Designing a nanobody against an MPN domain protein from Pontiella

An arginine projects from a loop on the target, an MPN domain-containing protein from Pontiella, offering a nanobody both a positive charge and a long side chain to lie against. All structures and binding effects described here come from computation, and none has been measured.

Target sequence: MVLRLETELMVRESEIDGTLITSPEHVENCLGELKSAAQECFCLLAINAKQRLIEKHIVSLGTLTSALVHPREVFRCLLMCSAASVILVHNHPSGDPAPSAEDIKITRQLVSAGEIMGIKVLDHVILGETALSLREAGLVKF

Starting nanobody: QVQLVESGGGLVQVGGSLRLSCVVSGSVSSTEVMGWYRQAPGKRREMVADITSSGSTYYAGSVKGRFTISRDNAKKTSYLQMNNVKPEDTGVYYCRLGGYLGYWGQGTQVTVSS

A model of the two together, with the target as the first chain:
């Protein structure tokens, strides 16, 4: 299986060190460029114990599936940067931020894995024309 | 049940000073970041300042040198000293405790008059 090294390199160029992320709107501002992307992109906002953003990772490009967004790969990225928590983000090129059944399934898997790994998944924000927080909408138990 | 109560807002003349206070009640870790945010009419809520439990401070560029954040960990209180205020400092000031899953106060109005 070929690793997606170019995706990890692209994320490492983001220098939002020390930023305190306080809302889904702040997430939207941090990753606003994804709203216009032609493909679905799944990103991680890695956050330290003081709640500050320490890295952005793009984990997958293209249609979101559990094979491409596997807990193994997500948590490898998060452990490498010593994250204490994470916000999941992906875009819907259609502009409709409503989650698919697969979005919900992947989210629940990652939440469960995060509890085991000790890296809390704080939310999943879907970017369309507007941002939708799965936590605020009550669609997933975090 | 964590509550954040702001006080000290009101009317202040351009160039004047105002001190905001935020008292945190309830069971909360003393290691949380405390901060102040503001929202002007028609604008998004923006960070003004925050302070770590160890005393490290961070400021928005628009207030650096004019505003000072401090905290008293024993009293679970943060303070925002606003000096040399400008009309653009007008807005609702919100106390913040913690990050993404943190808490907001109800807000206190600051109005800078010419």
């Amino acid at each position: 299986m070929v690793l997606r090294l170019e995706t990890e390199l692209m994320v490492r160029e983001s220098e939002i060190d020390g930023t305190l992320i306080t809302s889904p709107e702040h997430v939207e501002n941090c990753l606003g460029e994804l709203k216009s992307a032609a493909q679905e992109c799944f990103c991680l906002l890695a956050i330290n114990a003081k709640q500050r953003l320490i890295e952005k990772h793009i984990v997958s490009l293209g249609t979101l599936t559990s094979a491409l967004v596997h807990p193994r790969e997500v948590f490898r990225c998060l452990l490498m940067c010593s994250a204490a928590s994470v916000i999941l983000v992906h875009n819907h090129p259609s502009g409709d931020p409503a989650p698919s059944a697969e979005d919900i399934k992947i989210t629940r898997q990652l939440v469960s894995a995060g509890e085991i790994m000790g890296i809390k998944v704080l939310d999943h924000v879907i970017l369309g024309e507007t941002a939708l927080s799965l936590r605020e909408a009550g669609l997933v138990k975090f | 049940q964590v509550q954040l109560v702001e006080s000290g807002g009101g009317l202040v003349q351009v160039g004047g000073s105002l001190r905001l206070s935020c008292v945190v009640s309830g069971s909360v870790s003393s290691t949380e970041v405390m901060g102040w945010y503001r929202q002007a009419p028609g604008k998004r809520r923006e960070m003004v300042a925050d302070i770590t439990s160890s005393g490290s401070t961070y400021y928005a560029g628009s207030v650096k040198g004019r505003f000072t954040i401090s905290r008293d960990n024993a009293k679970k209180t943060s303070y925002l000293q606003m000096n040399n205020v400008k009309p653009e400092d007008t807005g609702v000031y919100y106390c913040r405790l913690g990050g993404y899953l943190g808490y907001w106060g109800q807000g206190t109005q600051v109005t800078v008059s010419s």

Numbering runs sequentially along each chain, not by an antibody scheme. At the start, that arginine, Arg52, forms a salt bridge with the binder's Asp50 and rests against its Tyr58, both in CDR2. In CDR3, Tyr100 lies among the target's Ile21, Thr22, Ser23, Pro24, Ile87, Leu122 and Asp123, hydrogen bonding to Asp123 and, backbone to backbone, to Ile21. Each variant is built on the running best and compared with it, and its substitutions carry forward only if it takes over.

What does Gly99→Ile do in CDR3? Prediction: the variant ranks far worse. The glycine skims the target's Leu20, Ile21, Thr22 and Gln51, and with isoleucine no reliable complex emerges. A branched side chain probably lacks room here.

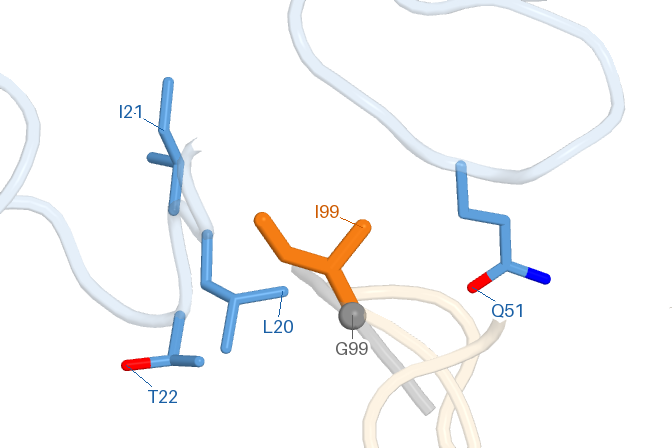
Gly99→Ile near the target's Leu20, Ile21, Thr22 and Gln51, with the old side chain gray, the new one orange and target residues blue. The close-ups each come from a single predicted structure, whose polar contacts are dashed; some don't hold up in repeat predictions, and the text doesn't count them.

What follows from Val33→Ala in CDR1, Asp50→Tyr and Ser53→Asn in CDR2, and Gly99→Asp? Prediction: computed binding is greatly reduced. The binding mode becomes uncertain. Tyrosine cannot reproduce the salt bridge to the target's Arg52, and position 99 again acquires a side chain, but the effects cannot be separated.

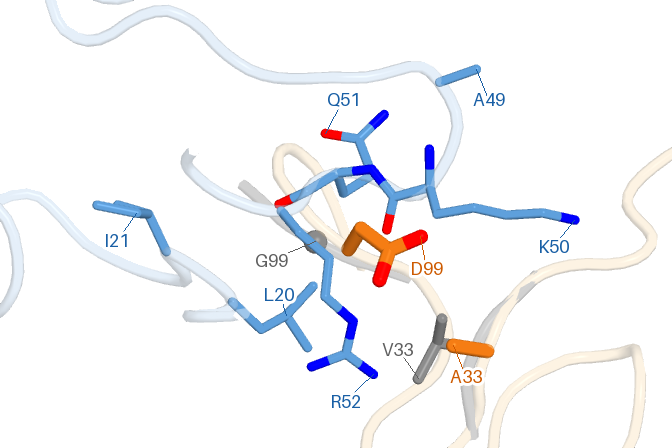
Gly99→Asp and Val33→Ala, laid onto the earlier pose, near the target's Leu20, Ile21, Gln51 and Arg52.

How does Leu101→Trp fare in CDR3? Prediction: it ranks worse. Leucine touches the target's Lys120, Leu122 and Arg135, whereas tryptophan occupies much of Tyr100's patch and hydrogen bonds to Asp123. The binder shifts, gaining contacts elsewhere but losing Asp50's salt bridge and Tyr100's backbone bond. The larger ring seems to displace more than it adds.

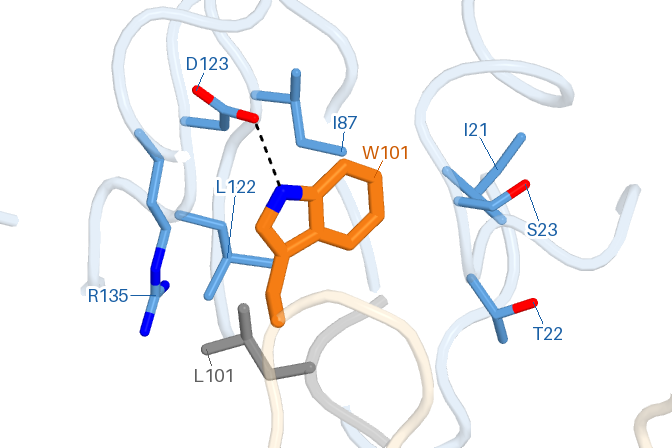
Leu101→Trp with the target's Ile21, Ile87, Leu122, Asp123 and Arg135.

What about Tyr58→Phe with Arg96→Lys in CDR3? Prediction: modelled binding is essentially unchanged, and the running best stays. Phenylalanine still lies against the target's Arg52, and lysine, like arginine, against Thr22. Keeping a ring and a long basic chain apparently suffices here.

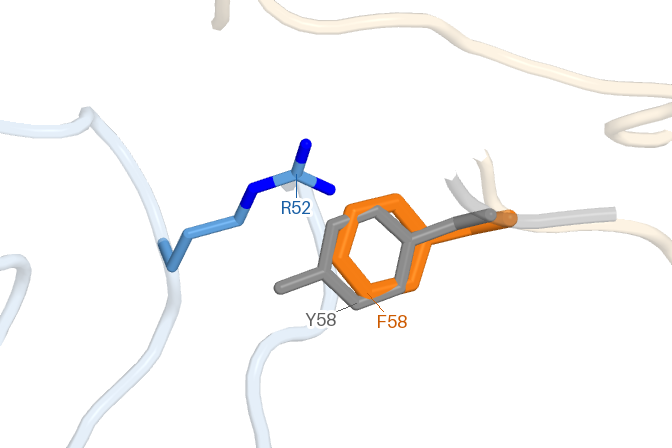
Tyr58→Phe beside the target's Arg52.

How do Tyr58→Leu and CDR3's Gly98→Asn perform together? Prediction: expected affinity decreases. The binder moves, with position 58 leaving the target's Arg52 for Glu25 and His26. Asn98 makes a backbone hydrogen bond to Gln51, but Asp50's salt bridge and Tyr100's bond to Ile21 disappear. Either substitution could drive the shift.

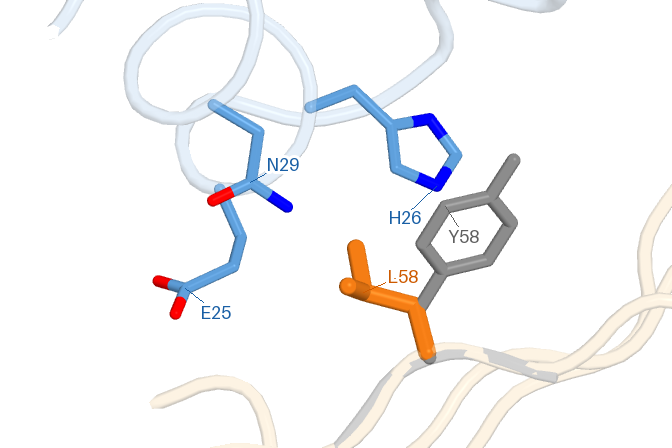
Tyr58→Leu, with the old binder laid onto the new pose, near the target's Glu25, His26 and Asn29.

What happens with Gly98→Phe? Prediction: this variant ranks much worse. Glycine only grazes the target's Leu20, yet phenylalanine leaves the binder without a convincing placement. So slight a contact explains little; perhaps the loop's shape depends on glycine.

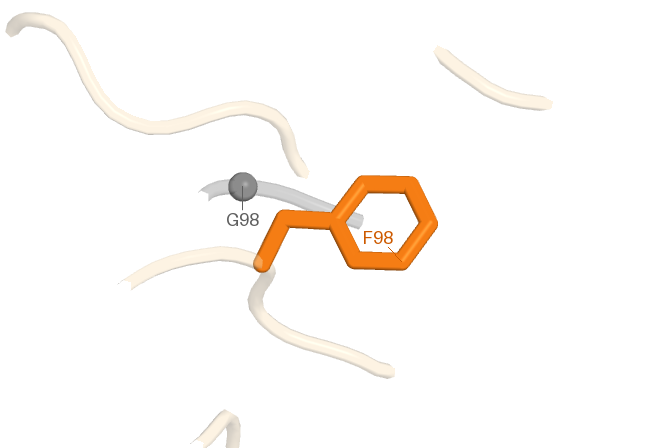
Gly98→Phe, with no target residue close enough to draw.

What comes of Ile51→Thr, Thr52→Asn, Ser54→Asp and Thr57→Ala in CDR2? Prediction: modelled binding is improved, and this becomes the running best. Asn52 hydrogen bonds to the target's Arg52, which threonine only brushed, and Asp54 forms a new salt bridge with Lys50. Thr51 scarcely reaches Arg52, and Ala57 makes no lasting contact. An amide and an acid plausibly suit this basic loop, though the gain belongs to the set.

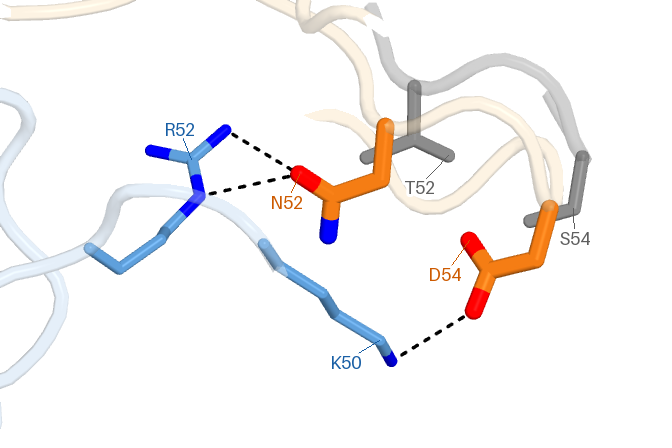
Thr52→Asn and Ser54→Asp facing the target's Lys50 and Arg52.

What does the reversal Asn52→Thr do alone? Prediction: it ranks worse. The hydrogen bond to the target's Arg52 fades to a glancing contact. This isolates a contribution from asparagine, whose amide probably reaches where threonine's hydroxyl cannot.

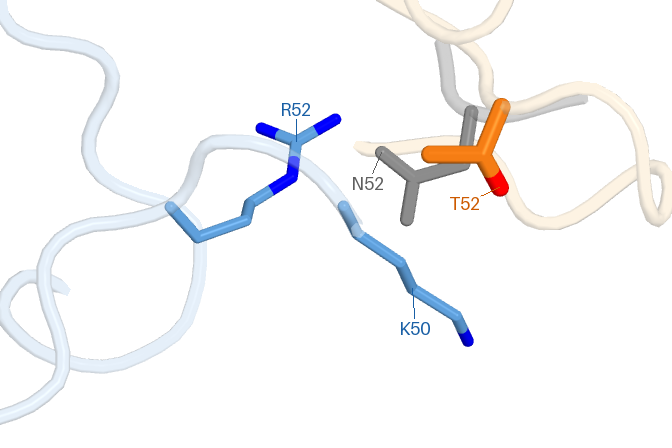
Asn52→Thr near the target's Lys50 and Arg52.

How do Thr31→Asp and Val33→Pro fare in CDR1? Prediction: computed affinity increases, and both join the running best. Proline keeps valine's contact with the target's Leu20 and also settles against Gln51, while position 31 has no steady partner before or after. The compact ring may fit snugly and stiffen the loop, but aspartate could also contribute.

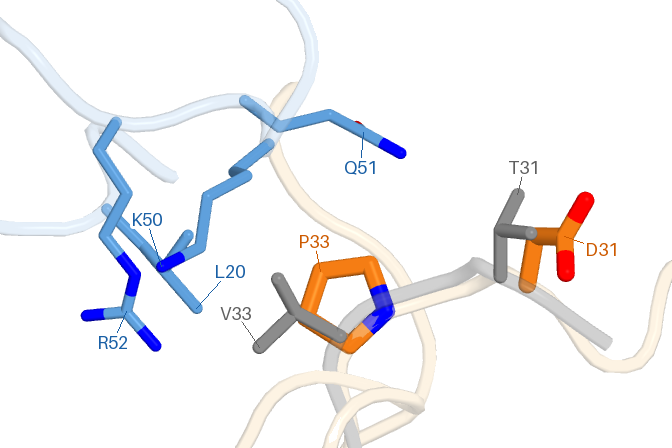
Val33→Pro and Thr31→Asp near the target's Leu20, Lys50, Gln51 and Arg52.

What is the effect of Asp54→Leu? Prediction: expected binding is reduced. Uncharged leucine hardly meets the target's Lys50, so that salt bridge goes, along with Asn52's hydrogen bond to Arg52. The acid may help position its neighbors.

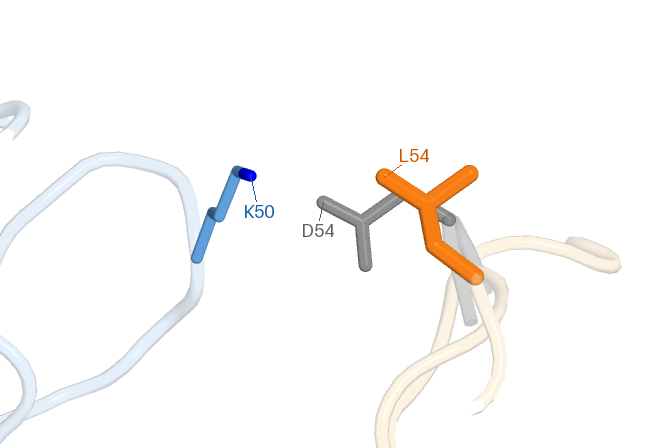
Asp54→Leu beside the target's Lys50.

What about Pro33→Met with Gly102→Ile in CDR3? Prediction: the pair ranks far worse. No dependable arrangement is found. Methionine may fit poorly against the target's Leu20 and Gln51, or isoleucine may distort CDR3, although Gly102 has no steady target contact.

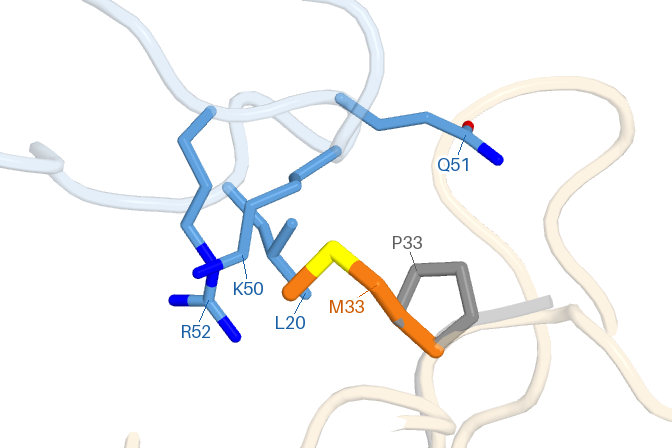
Pro33→Met, laid onto the earlier pose, near the target's Leu20, Lys50, Gln51 and Arg52.

What follows from Asp54→Gly and Arg96→Ser? Prediction: modelled affinity decreases sharply. The complex no longer takes a clear form. Glycine cannot pair with the target's Lys50, and serine is probably too short to replace Arg96, which in the running best both touches Thr22 and hydrogen bonds to its backbone. Both losses may count.

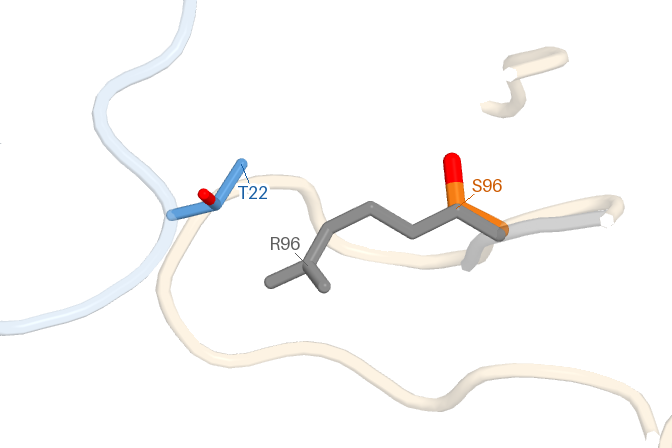
Arg96→Ser, laid onto the earlier pose, beside the target's Thr22.

How do Pro33→Lys, Asp50→Glu, Asn52→Ser and Tyr100→Leu perform together? Prediction: computed binding is heavily reduced. Where the binder sits is unresolved. Lysine brings positive charge toward a basic loop, both altered partners of the target's Arg52 change length, and leucine lacks tyrosine's broad ring and hydroxyl. No single cause can be assigned.

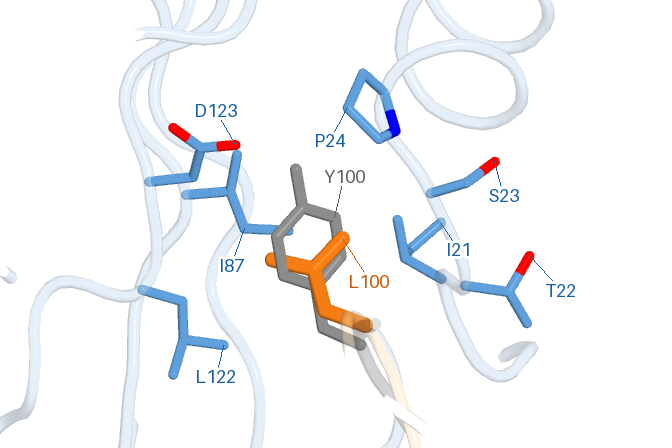
Tyr100→Leu, laid onto the earlier pose, among the target's Ile21, Pro24, Ile87, Leu122 and Asp123.

What comes of Asn52→Thr, Ala57→Thr, Gly99→Pro and Leu101→Asn? Prediction: the variant ranks much worse. It yields no trustworthy structure. Thr52 is already unfavorable alone, proline may disrupt the backbone hydrogen bond Gly99 now makes to the target's Gln51, and asparagine removes a nonpolar surface from beside Arg135 and Glu136. Their shares are unknown.

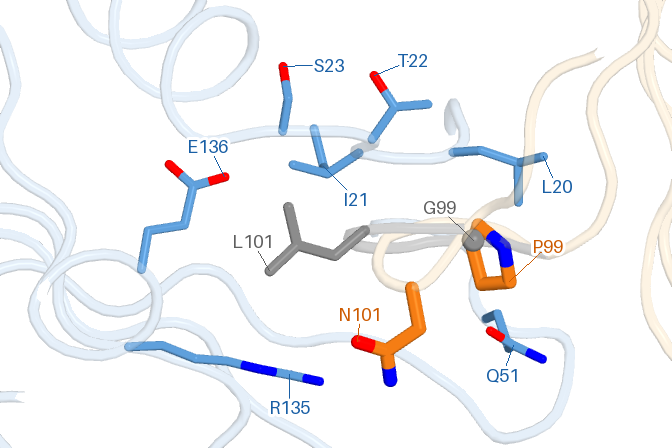
Leu101→Asn and Gly99→Pro, laid onto the earlier pose, near the target's Thr22, Gln51, Arg135 and Glu136.

What happens with Glu32→Phe and Pro33→Leu in CDR1, plus Ser56→Gly and Tyr58→Arg in CDR2? Prediction: expected affinity decreases steeply. Position 32 loses its hydrogen bond to the target's Gln51, and Leu33 retains only Leu20. Arg58 bonds to the backbone of Gly18 but sits near Arg52, where like charges probably repel. Position 56 stays out of steady contact. The penalty may be shared.

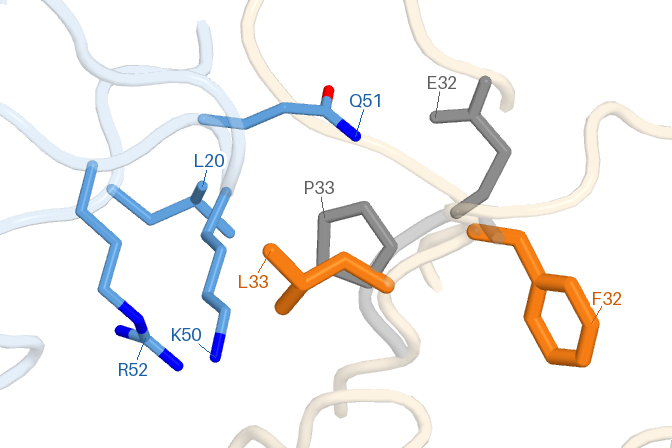
Pro33→Leu and Glu32→Phe near the target's Leu20, Lys50, Gln51 and Arg52.

What does Tyr58→His do? Prediction: it ranks better and becomes the running best. Tyrosine simply rests on the target's Arg52, whereas histidine hydrogen bonds to both Arg52 and Asp17 and lies against the latter. The binder's Asn52 also gains a bond to Asp17. A ring that can donate and accept hydrogen bonds seems well suited to these oppositely charged partners.

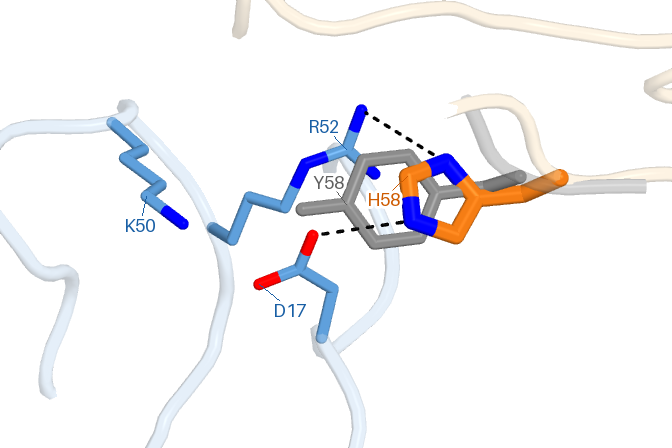
Tyr58→His with the target's Asp17, Lys50 and Arg52.

How does Asp50→Asn fare? Prediction: modelled binding is greatly reduced. Asparagine still touches the target's Leu20, but the salt bridge to Arg52 becomes a hydrogen bond. Asn52 and His58 lose their bonds to Asp17, and Arg96 its bond to Thr22. Since the shape hardly changes, the charge probably holds this network together.

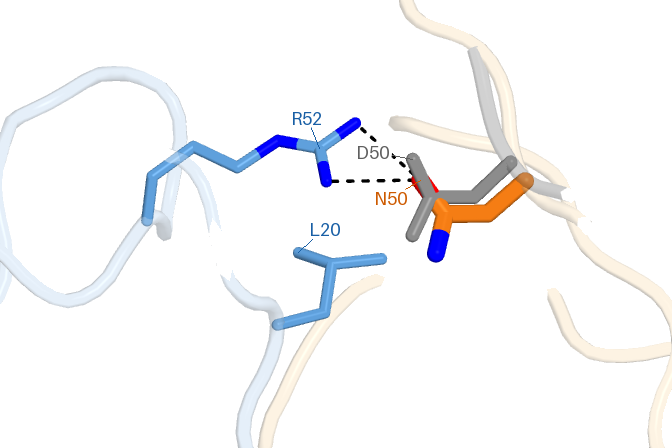
Asp50→Asn beside the target's Leu20 and Arg52.

What is the effect of Pro33→Gly? Prediction: the variant ranks far worse. Glycine leaves the target's Leu20 and only skims Gln51. The binder's Asp50 also loses Leu20, Asn52 loses Asp17, and Leu101 trades Leu122 for Thr22 and Glu136. Proline likely supplies both packing and rigidity.

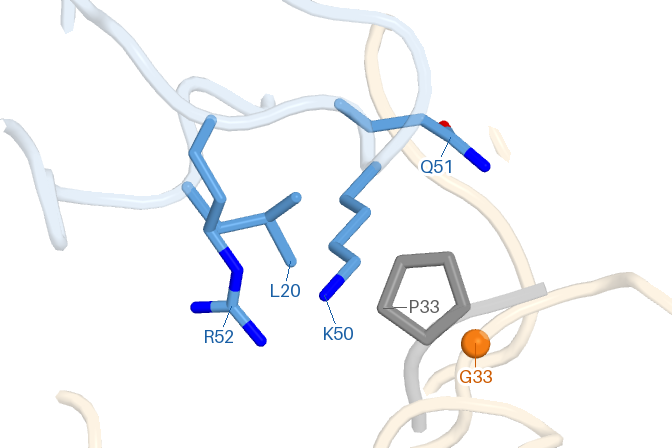
Pro33→Gly near the target's Leu20, Lys50, Gln51 and Arg52.

The overall best is the Tyr58→His variant, which also carries Thr31→Asp, Val33→Pro, Ile51→Thr, Thr52→Asn, Ser54→Asp and Thr57→Ala. It ranks far better than the start, and its interface is predicted with confidence.

Final nanobody: QVQLVESGGGLVQVGGSLRLSCVVSGSVSSDEPMGWYRQAPGKRREMVADTNSDGSAHYAGSVKGRFTISRDNAKKTSYLQMNNVKPEDTGVYYCRLGGYLGYWGQGTQVTVSS

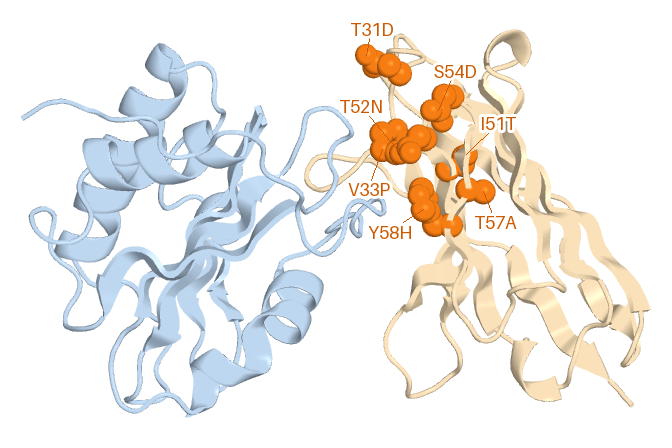
The final complex, with the target pale blue, the binder pale orange and side chains that differ from the start as orange spheres.

The predictions favor a polar network around the target's Arg52 and Asp17: the negative charge of the binder's Asp50, supported by hydrogen bonds from Asn52 and His58. They favor compact Pro33 against the target's Leu20 and Gln51, and aspartate over leucine at binder position 54, although its salt bridge to Lys50 is not among the final contacts. Tyr100 remains the broadest contact, with Leu101 beside it and a long basic residue at position 96 reaching the target's Thr22, though neither 96 nor 100 is varied alone. The predictions argue against bulk in place of Gly98 or Gly99, tryptophan at 101, glycine at 33, a neutral residue at 50 and, less certainly, positive charge facing the target's Arg52.